Biochemist: Which surface of coproheme decarboxylase from Actinomycetota does this minibinder cover?

The target sequence is: MSGREEVFVSFAVFQGIPGALTESDRELAVKEAADLLDRWSDRVETRGAYSIAGFRADADLMFWWISQSPDHLQELFVELRHTALGRALKPRENFVAVTRPAEFTRDHAPAFIQGKPPLHYICVYPYVRTTDWYLLPAEERSALLREHGMAGREFDDVQPNTTSAFGLGDFEWILTFEADELGRIVDLLRSLRATEARRYTKLEIPFFTGIRKDLAAAVADLP

The starting binder is: GMTRRERIQKRMSQADWMVSYNFGSYQEGAKEDENGQLAINMKADRLASIAEYDALKAELEAL

This is the structural model for those sequences.
Amino acid sequence: MSGREEVFVSFAVFQGIPGALTESDRELAVKEAADLLDRWSDRVETRGAYSIAGFRADADLMFWWISQSPDHLQELFVELRHTALGRALKPRENFVAVTRPAEFTRDHAPAFIQGKPPLHYICVYPYVRTTDWYLLPAEERSALLREHGMAGREFDDVQPNTTSAFGLGDFEWILTFEADELGRIVDLLRSLRATEARRYTKLEIPFFTGIRKDLAAAVADLP
Amino acid sequence: GMTRRERIQKRMSQADWMVSYNFGSYQEGAKEDENGQLAINMKADRLASIAEYDALKAELEAL
Repeated sequence: MSGREEVFVSFAVFQGIPGALTESDRELAVKEAADLLDRWSDRVETRGAYSIAGFRADADLMFWWISQSPDHLQELFVELRHTALGRALKPRENFVAVTRPAEFTRDHAPAFIQGKPPLHYICVYPYVRTTDWYLLPAEERSALLREHGMAGREFDDVQPNTTSAFGLGDFEWILTFEADELGRIVDLLRSLRATEARRYTKLEIPFFTGIRKDLAAAVADLP
Repeated sequence: GMTRRERIQKRMSQADWMVSYNFGSYQEGAKEDENGQLAINMKADRLASIAEYDALKAELEAL
């Protein structure tokens, strides 16, 4: 990632409307949606389509979109909803967040900013700190963050992708973890929750866990 | 056991993980005040992680 001022992300989560997209219609609907995503690919990156089916009762499909323009994220979301696929989907959640990569040399960021490839499993959830967190002295907050980070570093096969949601909805942070083994995300989260920073967690729901798939395979999982 | 190459590669992977983590912490501090003490502390931690990664990479390349 080369010197971008701001990078916006969207985690667009949908519930499939049962029976709204018949088996015979899925091939054309997938082609229409894939063509749309491709036409936007120079302005909005699609890091993945994810099947959530069976991991949560009220969600079936998620897209992870990345763009320097929040206008383009909105336009793509709206255009998707006008496709045959989009008309068969009901919006469940849309996390919008931002990251500001540092302009200097080795400022590495969330894995997706660093150019690391997407992994097989994803977990996405929001985060809100307690108000007391913001009143702590800087040295105390630094120590809490160091302990928290150290608890996670042995799970280096889990890629973190935290982004800021302040002012973009009801949450402060969007946490995104990718791994090739889902149990590793589970183990990481258990380790992080055993640190003192846990005392300053106000909210960390809802969770969306998914499997990265080709669009056709993800759409095949819809009801 | 792990070979020396494998041990260095594992340490590099862990250092790289810390680079990503410390970037998130830096963003939190900088959002409040980029010249504030929290941002300064987290930037230093991030730079230390980058330096650790680079030193390990040089060690690996010397094998």

Structural biologist: It covers the target helix running from A138 to R153, the loop after it, and a second stretch from T99 to K116. The binder's first helix supplies most contacts, and its second reaches target residues A138 to R146. All structures and outcomes here are computed predictions, plausible but untested by experiment.

Biochemist: Each candidate is compared with the baseline, the best design so far. What about D16E, in the binder's first helix, where D16 forms a salt bridge with target K116?

Structural biologist: The modelled interaction is about the same, so D16 stays. The candidate cannot be placed reliably, but keeping the negative charge may be enough.

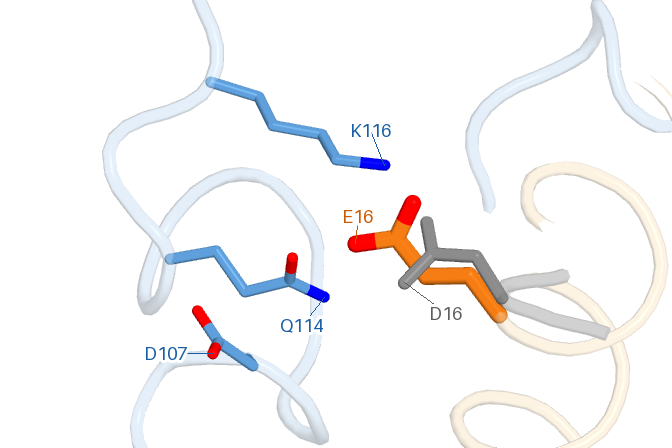
D16E beside target D107, Q114 and K116, with the old side chain gray, the new one orange and target residues blue. Dashes in these pictures mark polar contacts in a single prediction; the text goes by what most predictions agree on, which may be fewer bonds.

Biochemist: And Q14M? That glutamine lies against target D156.

Structural biologist: It is expected to be a weaker binder. Its pose is uncertain, though a polar amide plausibly suits an acidic neighbor better than methionine does.

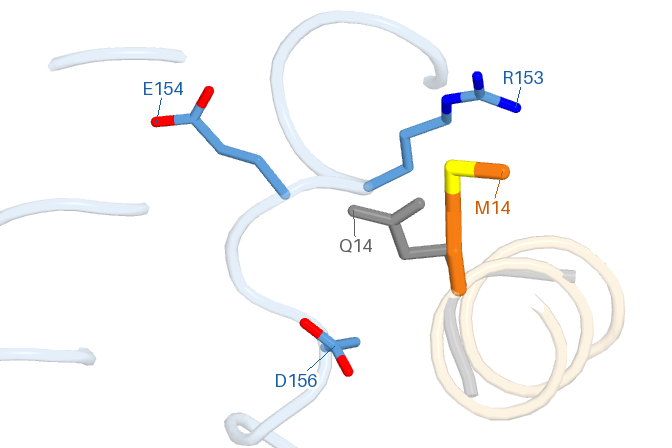
Q14M laid onto the baseline pose, with target R153, E154 and D156.

Biochemist: Binder M18 rests on G149, M150 and R153 of the target helix. What does M18R do?

Structural biologist: The modelled interaction gets weaker. No dependable pose emerges, but I suspect arginine gives up hydrophobic packing and brings positive charge too near target R153.

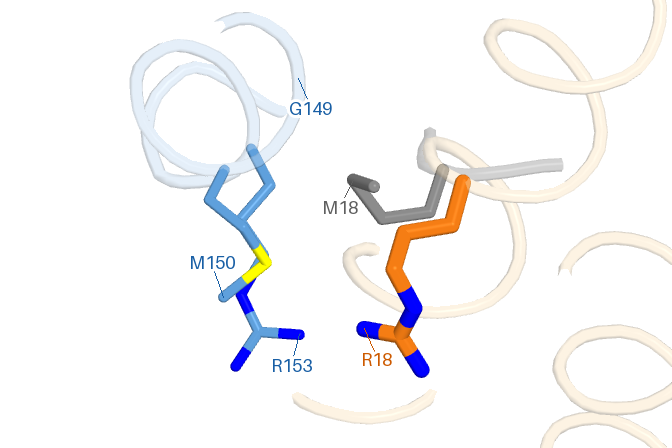
M18R overlaid on the baseline pose, with target G149, M150 and R153.

Biochemist: Now Y21D, F23I and E32D together. Binder Y21 packs and hydrogen-bonds along target L145, H148 and G149. F23 touches target P101, A109 and P110, while E32 touches target Y134 and pairs with R141.

Structural biologist: This is expected to be a weaker binder, with no trustworthy placement. Losing aromatic rings or shortening the acid could each hurt, and the combination doesn't separate them.

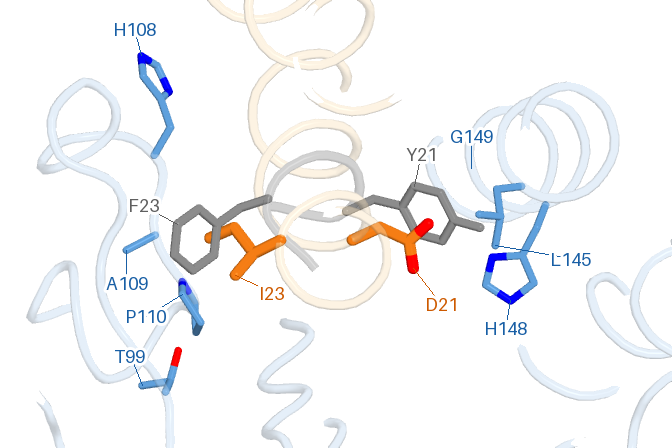
F23I and Y21D, with target residues including A109, P110, L145 and H148.

Biochemist: In the binder's second helix, Q37 touches target A138. How does Q37E fare?

Structural biologist: Predicted binding hardly moves, and the baseline stands. The geometry is unresolved, but glutamate's similar size may preserve that contact.

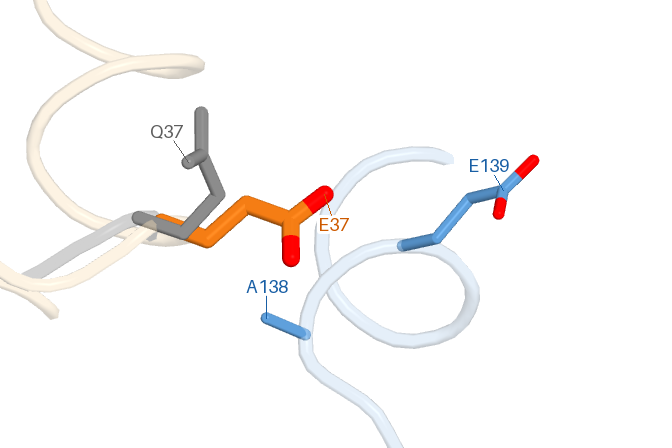
Q37E next to target A138 and E139.

Biochemist: What about F23H alone, replacing the ring that sits on target P101, A109 and P110?

Structural biologist: It is expected to be a stronger binder and becomes the baseline. H23 lies against target E103 and F104 instead. A smaller, polar ring may suit this mixed acidic and aromatic patch.

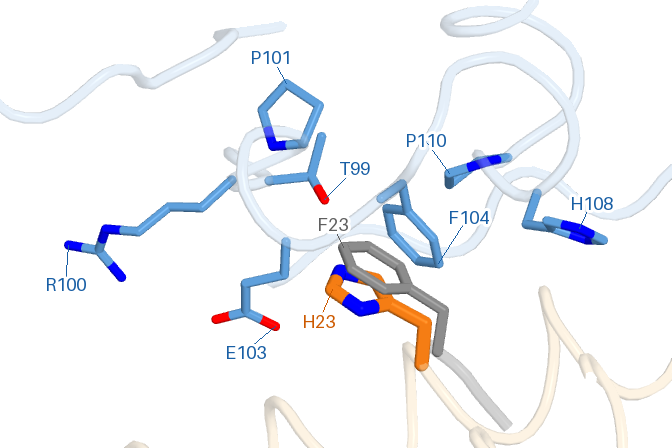
F23H amid target P101, E103, F104 and P110.

Biochemist: Binder Y26 also leans on target E103. What happens with Y26K?

Structural biologist: The modelled interaction gets much weaker. Lysine might seem a natural partner for glutamate, yet no convincing pose appears. A flexible chain probably cannot replace the ring's broad surface.

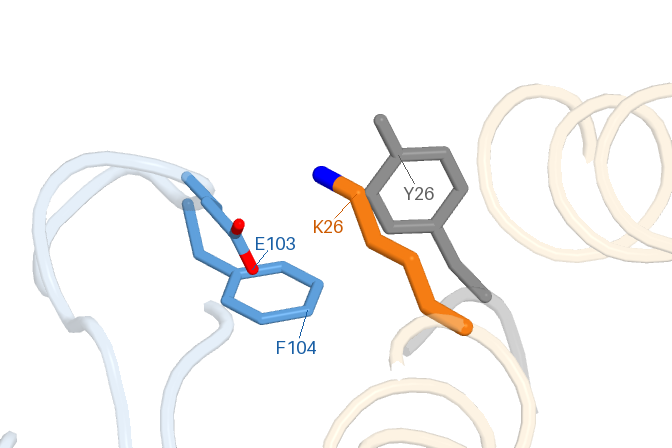
Y26K near target E103 and F104.

Biochemist: And E32D by itself? Binder E32 has its salt bridge with target R141.

Structural biologist: We expect a weaker binder. The placement is unclear, but aspartate is one carbon shorter and may reach the arginine poorly. It could also account for some of the earlier triple mutant's loss.

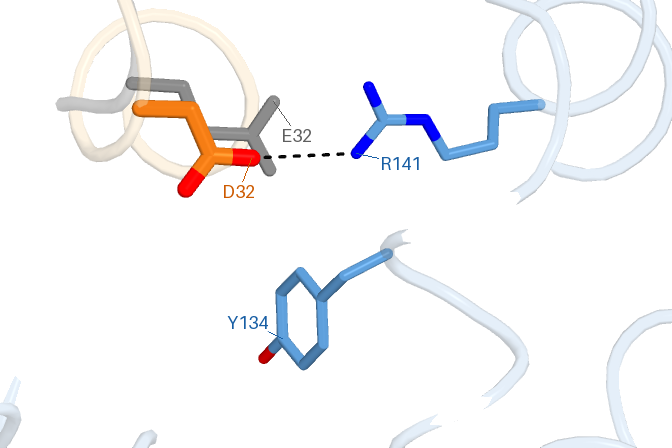
E32D with target Y134 and R141.

Biochemist: Binder K31 sits close to target R100, another positive charge. What does K31E do?

Structural biologist: The modelled interaction gets much stronger, making this the baseline. E31 hydrogen-bonds to target S164, while binder E28 gains a salt bridge with target R141 and loses its packing against R129. Removing the repulsion from R100 is the likeliest reason.

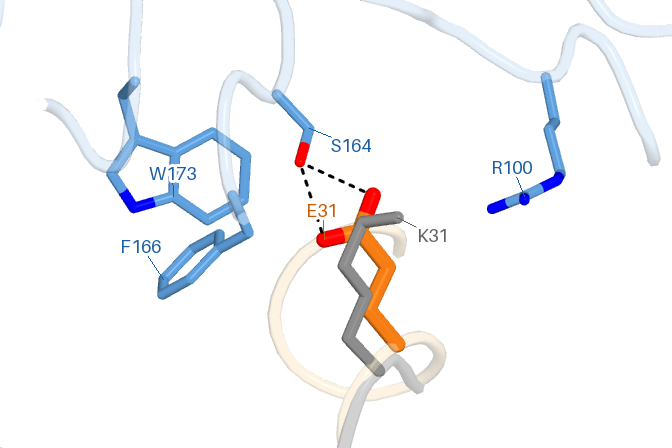
K31E among target R100, S164, F166 and W173.

Biochemist: Binder L38, in the second helix, lies on target R141. How about L38F?

Structural biologist: It is expected to bind about as well, so leucine stays. The ring spreads over target A138, R141 and L145, but binder E28 stops packing on target W133. Those changes may cancel.

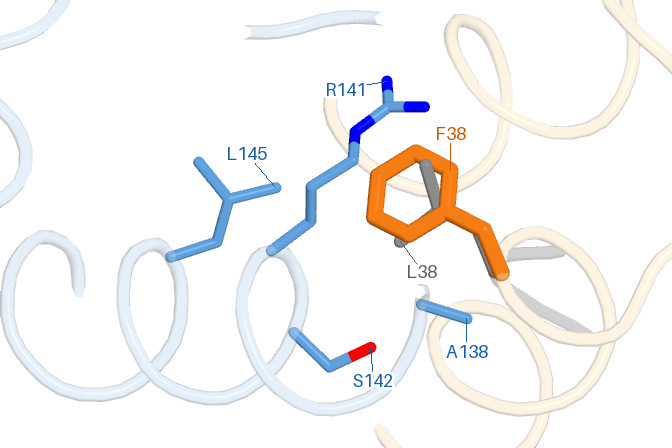
L38F against target A138, R141, S142 and L145.

Biochemist: Take E28A, E31L and L38I together. Binder E28 pairs with target R129 and R141 and contacts W133 and W173. E31 bonds to target S164, and L38 touches target R141.

Structural biologist: The expectation is a much weaker binder, and its position is undetermined. Removing acids from an arginine-rich area is a plausible cause, though no mutation is isolated.

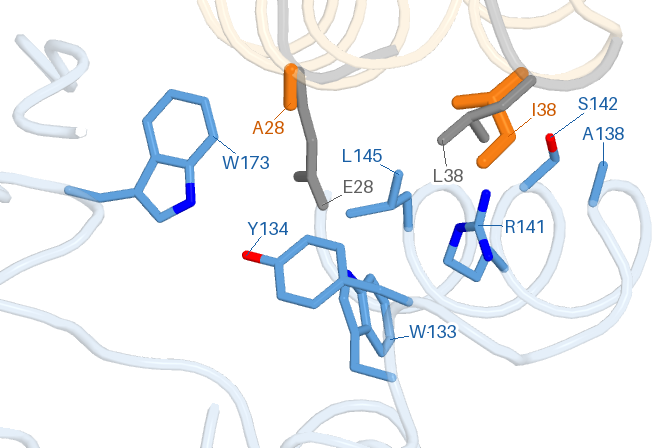
E28A and L38I, with target W133, R141, L145 and W173.

Biochemist: What of M18R, E31H and D45I? They replace the methionine on target G149, M150 and R153, the glutamate bonded to target S164, and the aspartate paired with target R146.

Structural biologist: The modelled interaction gets far weaker, without a settled pose. M18R is already unfavorable alone, and losing the acids probably worsens the charge match with the target's arginines.

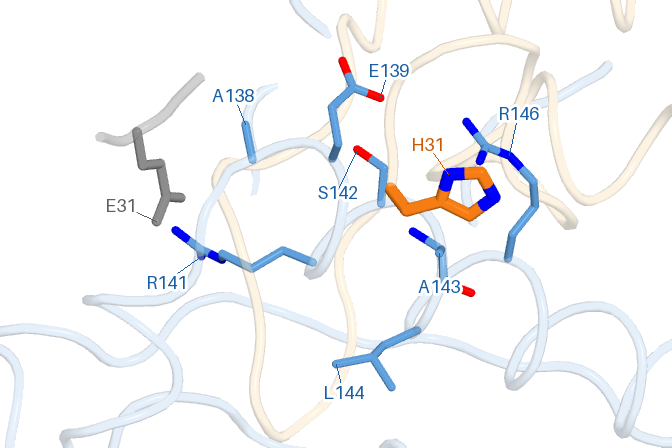
E31H superimposed on the baseline pose, with target residues including R141, S142 and R146.

Biochemist: Next come W17Q, Y21R and S25W. Binder W17 lies across target G149, G152, R153, D156 and P160, bonding to the V158 backbone. Y21 holds target L145, H148 and G149, and S25 only grazes target L145.

Structural biologist: This is expected to be a much weaker binder, and it cannot be positioned with confidence. I suspect the loss of the well-packed rings at 17 and 21, but S25W could contribute.

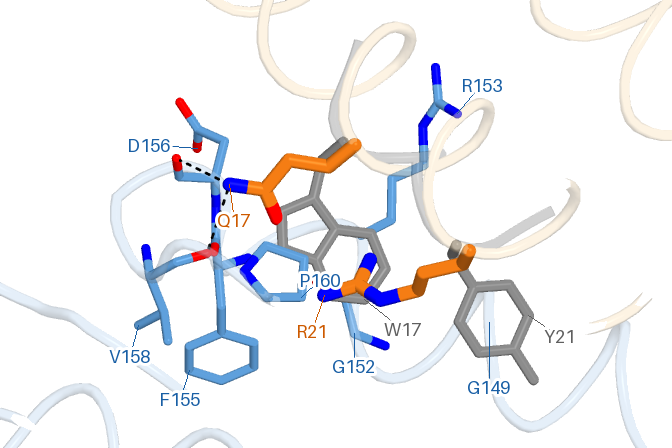
W17Q and Y21R, with target G149, R153, V158 and P160.

Biochemist: And Y21F? Besides packing, the tyrosine hydrogen-bonds to target H148 and the backbone of L145 and G149.

Structural biologist: The modelled interaction is essentially unchanged, and Y21 remains. F21 loses the hydrogen bonds but still covers the same target residues, while binder H23 picks up target P101. The ring seems to matter more than the hydroxyl.

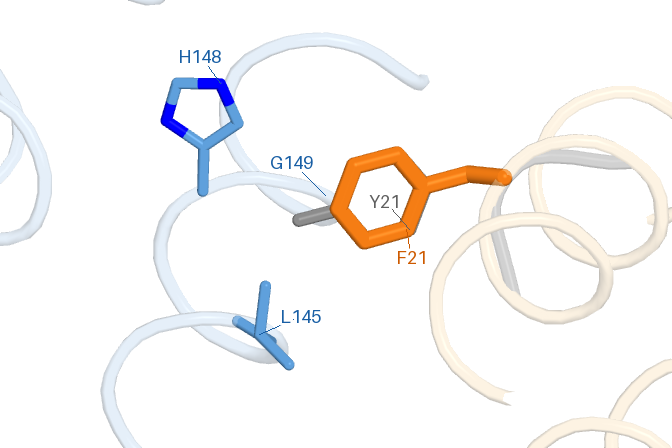
Y21F beside target L145, H148 and G149.

Biochemist: How about Y26F? Binder Y26 now both packs against and hydrogen-bonds to target E103.

Structural biologist: Predicted binding stays level, so the baseline is retained. F26 only brushes target E103, and binder Y53 loses contact with target H108. Set against Y26K, this suggests a ring is useful here, although contact with E103 doesn't explain why.

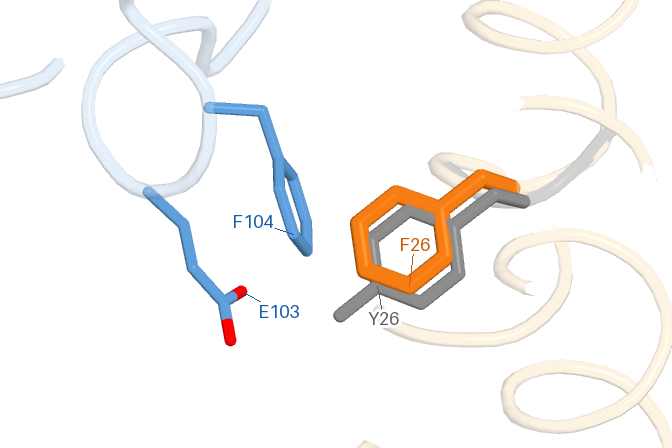
Y26F with target E103 and F104.

Biochemist: Consider G24A, G29A and R46M. Neither glycine in the binder's first helix has a lasting target contact, while R46, in the second, forms a salt bridge with target E103.

Structural biologist: It is expected to be a stronger binder, and all three mutations enter the baseline. A24 meets target T162, A29 still makes no steady contact, and M46 packs against target F104 and T105. Binder K43 also reaches F104, and binder Q27 moves its hydrogen bond from target T99 to the R100 backbone. Alanine may steady the helix, and methionine may suit F104, but the credit cannot be divided.

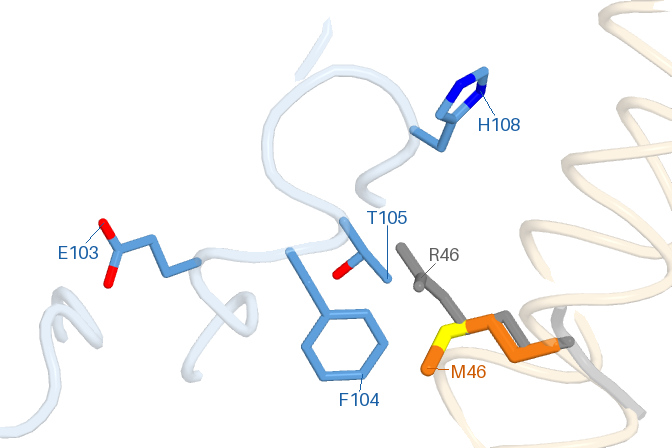
R46M near target E103, F104, T105 and H108.

Biochemist: What does S25F do, given that binder S25 scarcely reaches target L145?

Structural biologist: The modelled interaction gets stronger, and the mutation is kept. F25 packs against target W173, probably filling space that serine leaves empty. Binder D16 gains hydrogen bonds to target H108 and Q114, and binder W17 trades target G149 for L188, while binder Y21 lets go of target L145. The benefit may therefore include a small shift of the whole helix.

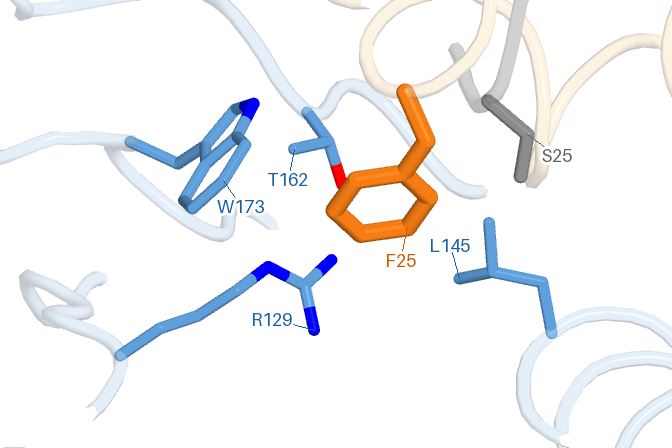
S25F among target R129, L145, T162 and W173.

Biochemist: Which design is best overall?

Structural biologist: That one, carrying F23H, G24A, S25F, G29A, K31E and R46M. It is expected to be a much stronger binder than the start, and its interface is predicted with confidence.

Its sequence is: GMTRRERIQKRMSQADWMVSYNHAFYQEAAEEDENGQLAINMKADMLASIAEYDALKAELEAL

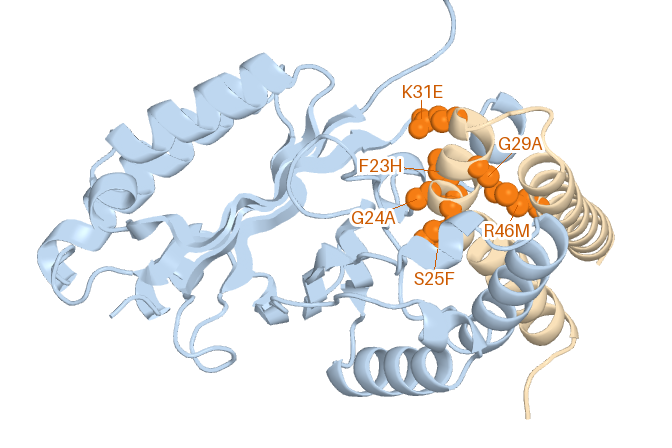
The final complex, with the target pale blue, the binder pale orange and side chains that differ from the start as orange spheres.

Biochemist: So what does this target want from a binder?

Structural biologist: The predictions favor an aromatic and hydrophobic face on the first helix: W17 between target R153 and P160, M18 on target M150, a ring at 21 against target H148, and F25 on target W173. They also favor a ring at 26 and histidine at 23, which in the final model returns to target P101, A109 and P110 and bonds to T105. The alanines at 24 and 29 and M46 on target F104 are supported only as a group.

Around that face, the predictions favor acids opposite the target's positive charges, above all E31, which finally pairs with target R100. Binder D16 and D45 meet target K116 and R146, though neither is shown to be essential. Apparently best avoided are lysine at 26 or 31, arginine at 18, methionine at 14, and shortening E32, even though its salt bridge is absent from the final model. Extra contacts alone, as with L38F, need not strengthen predicted binding.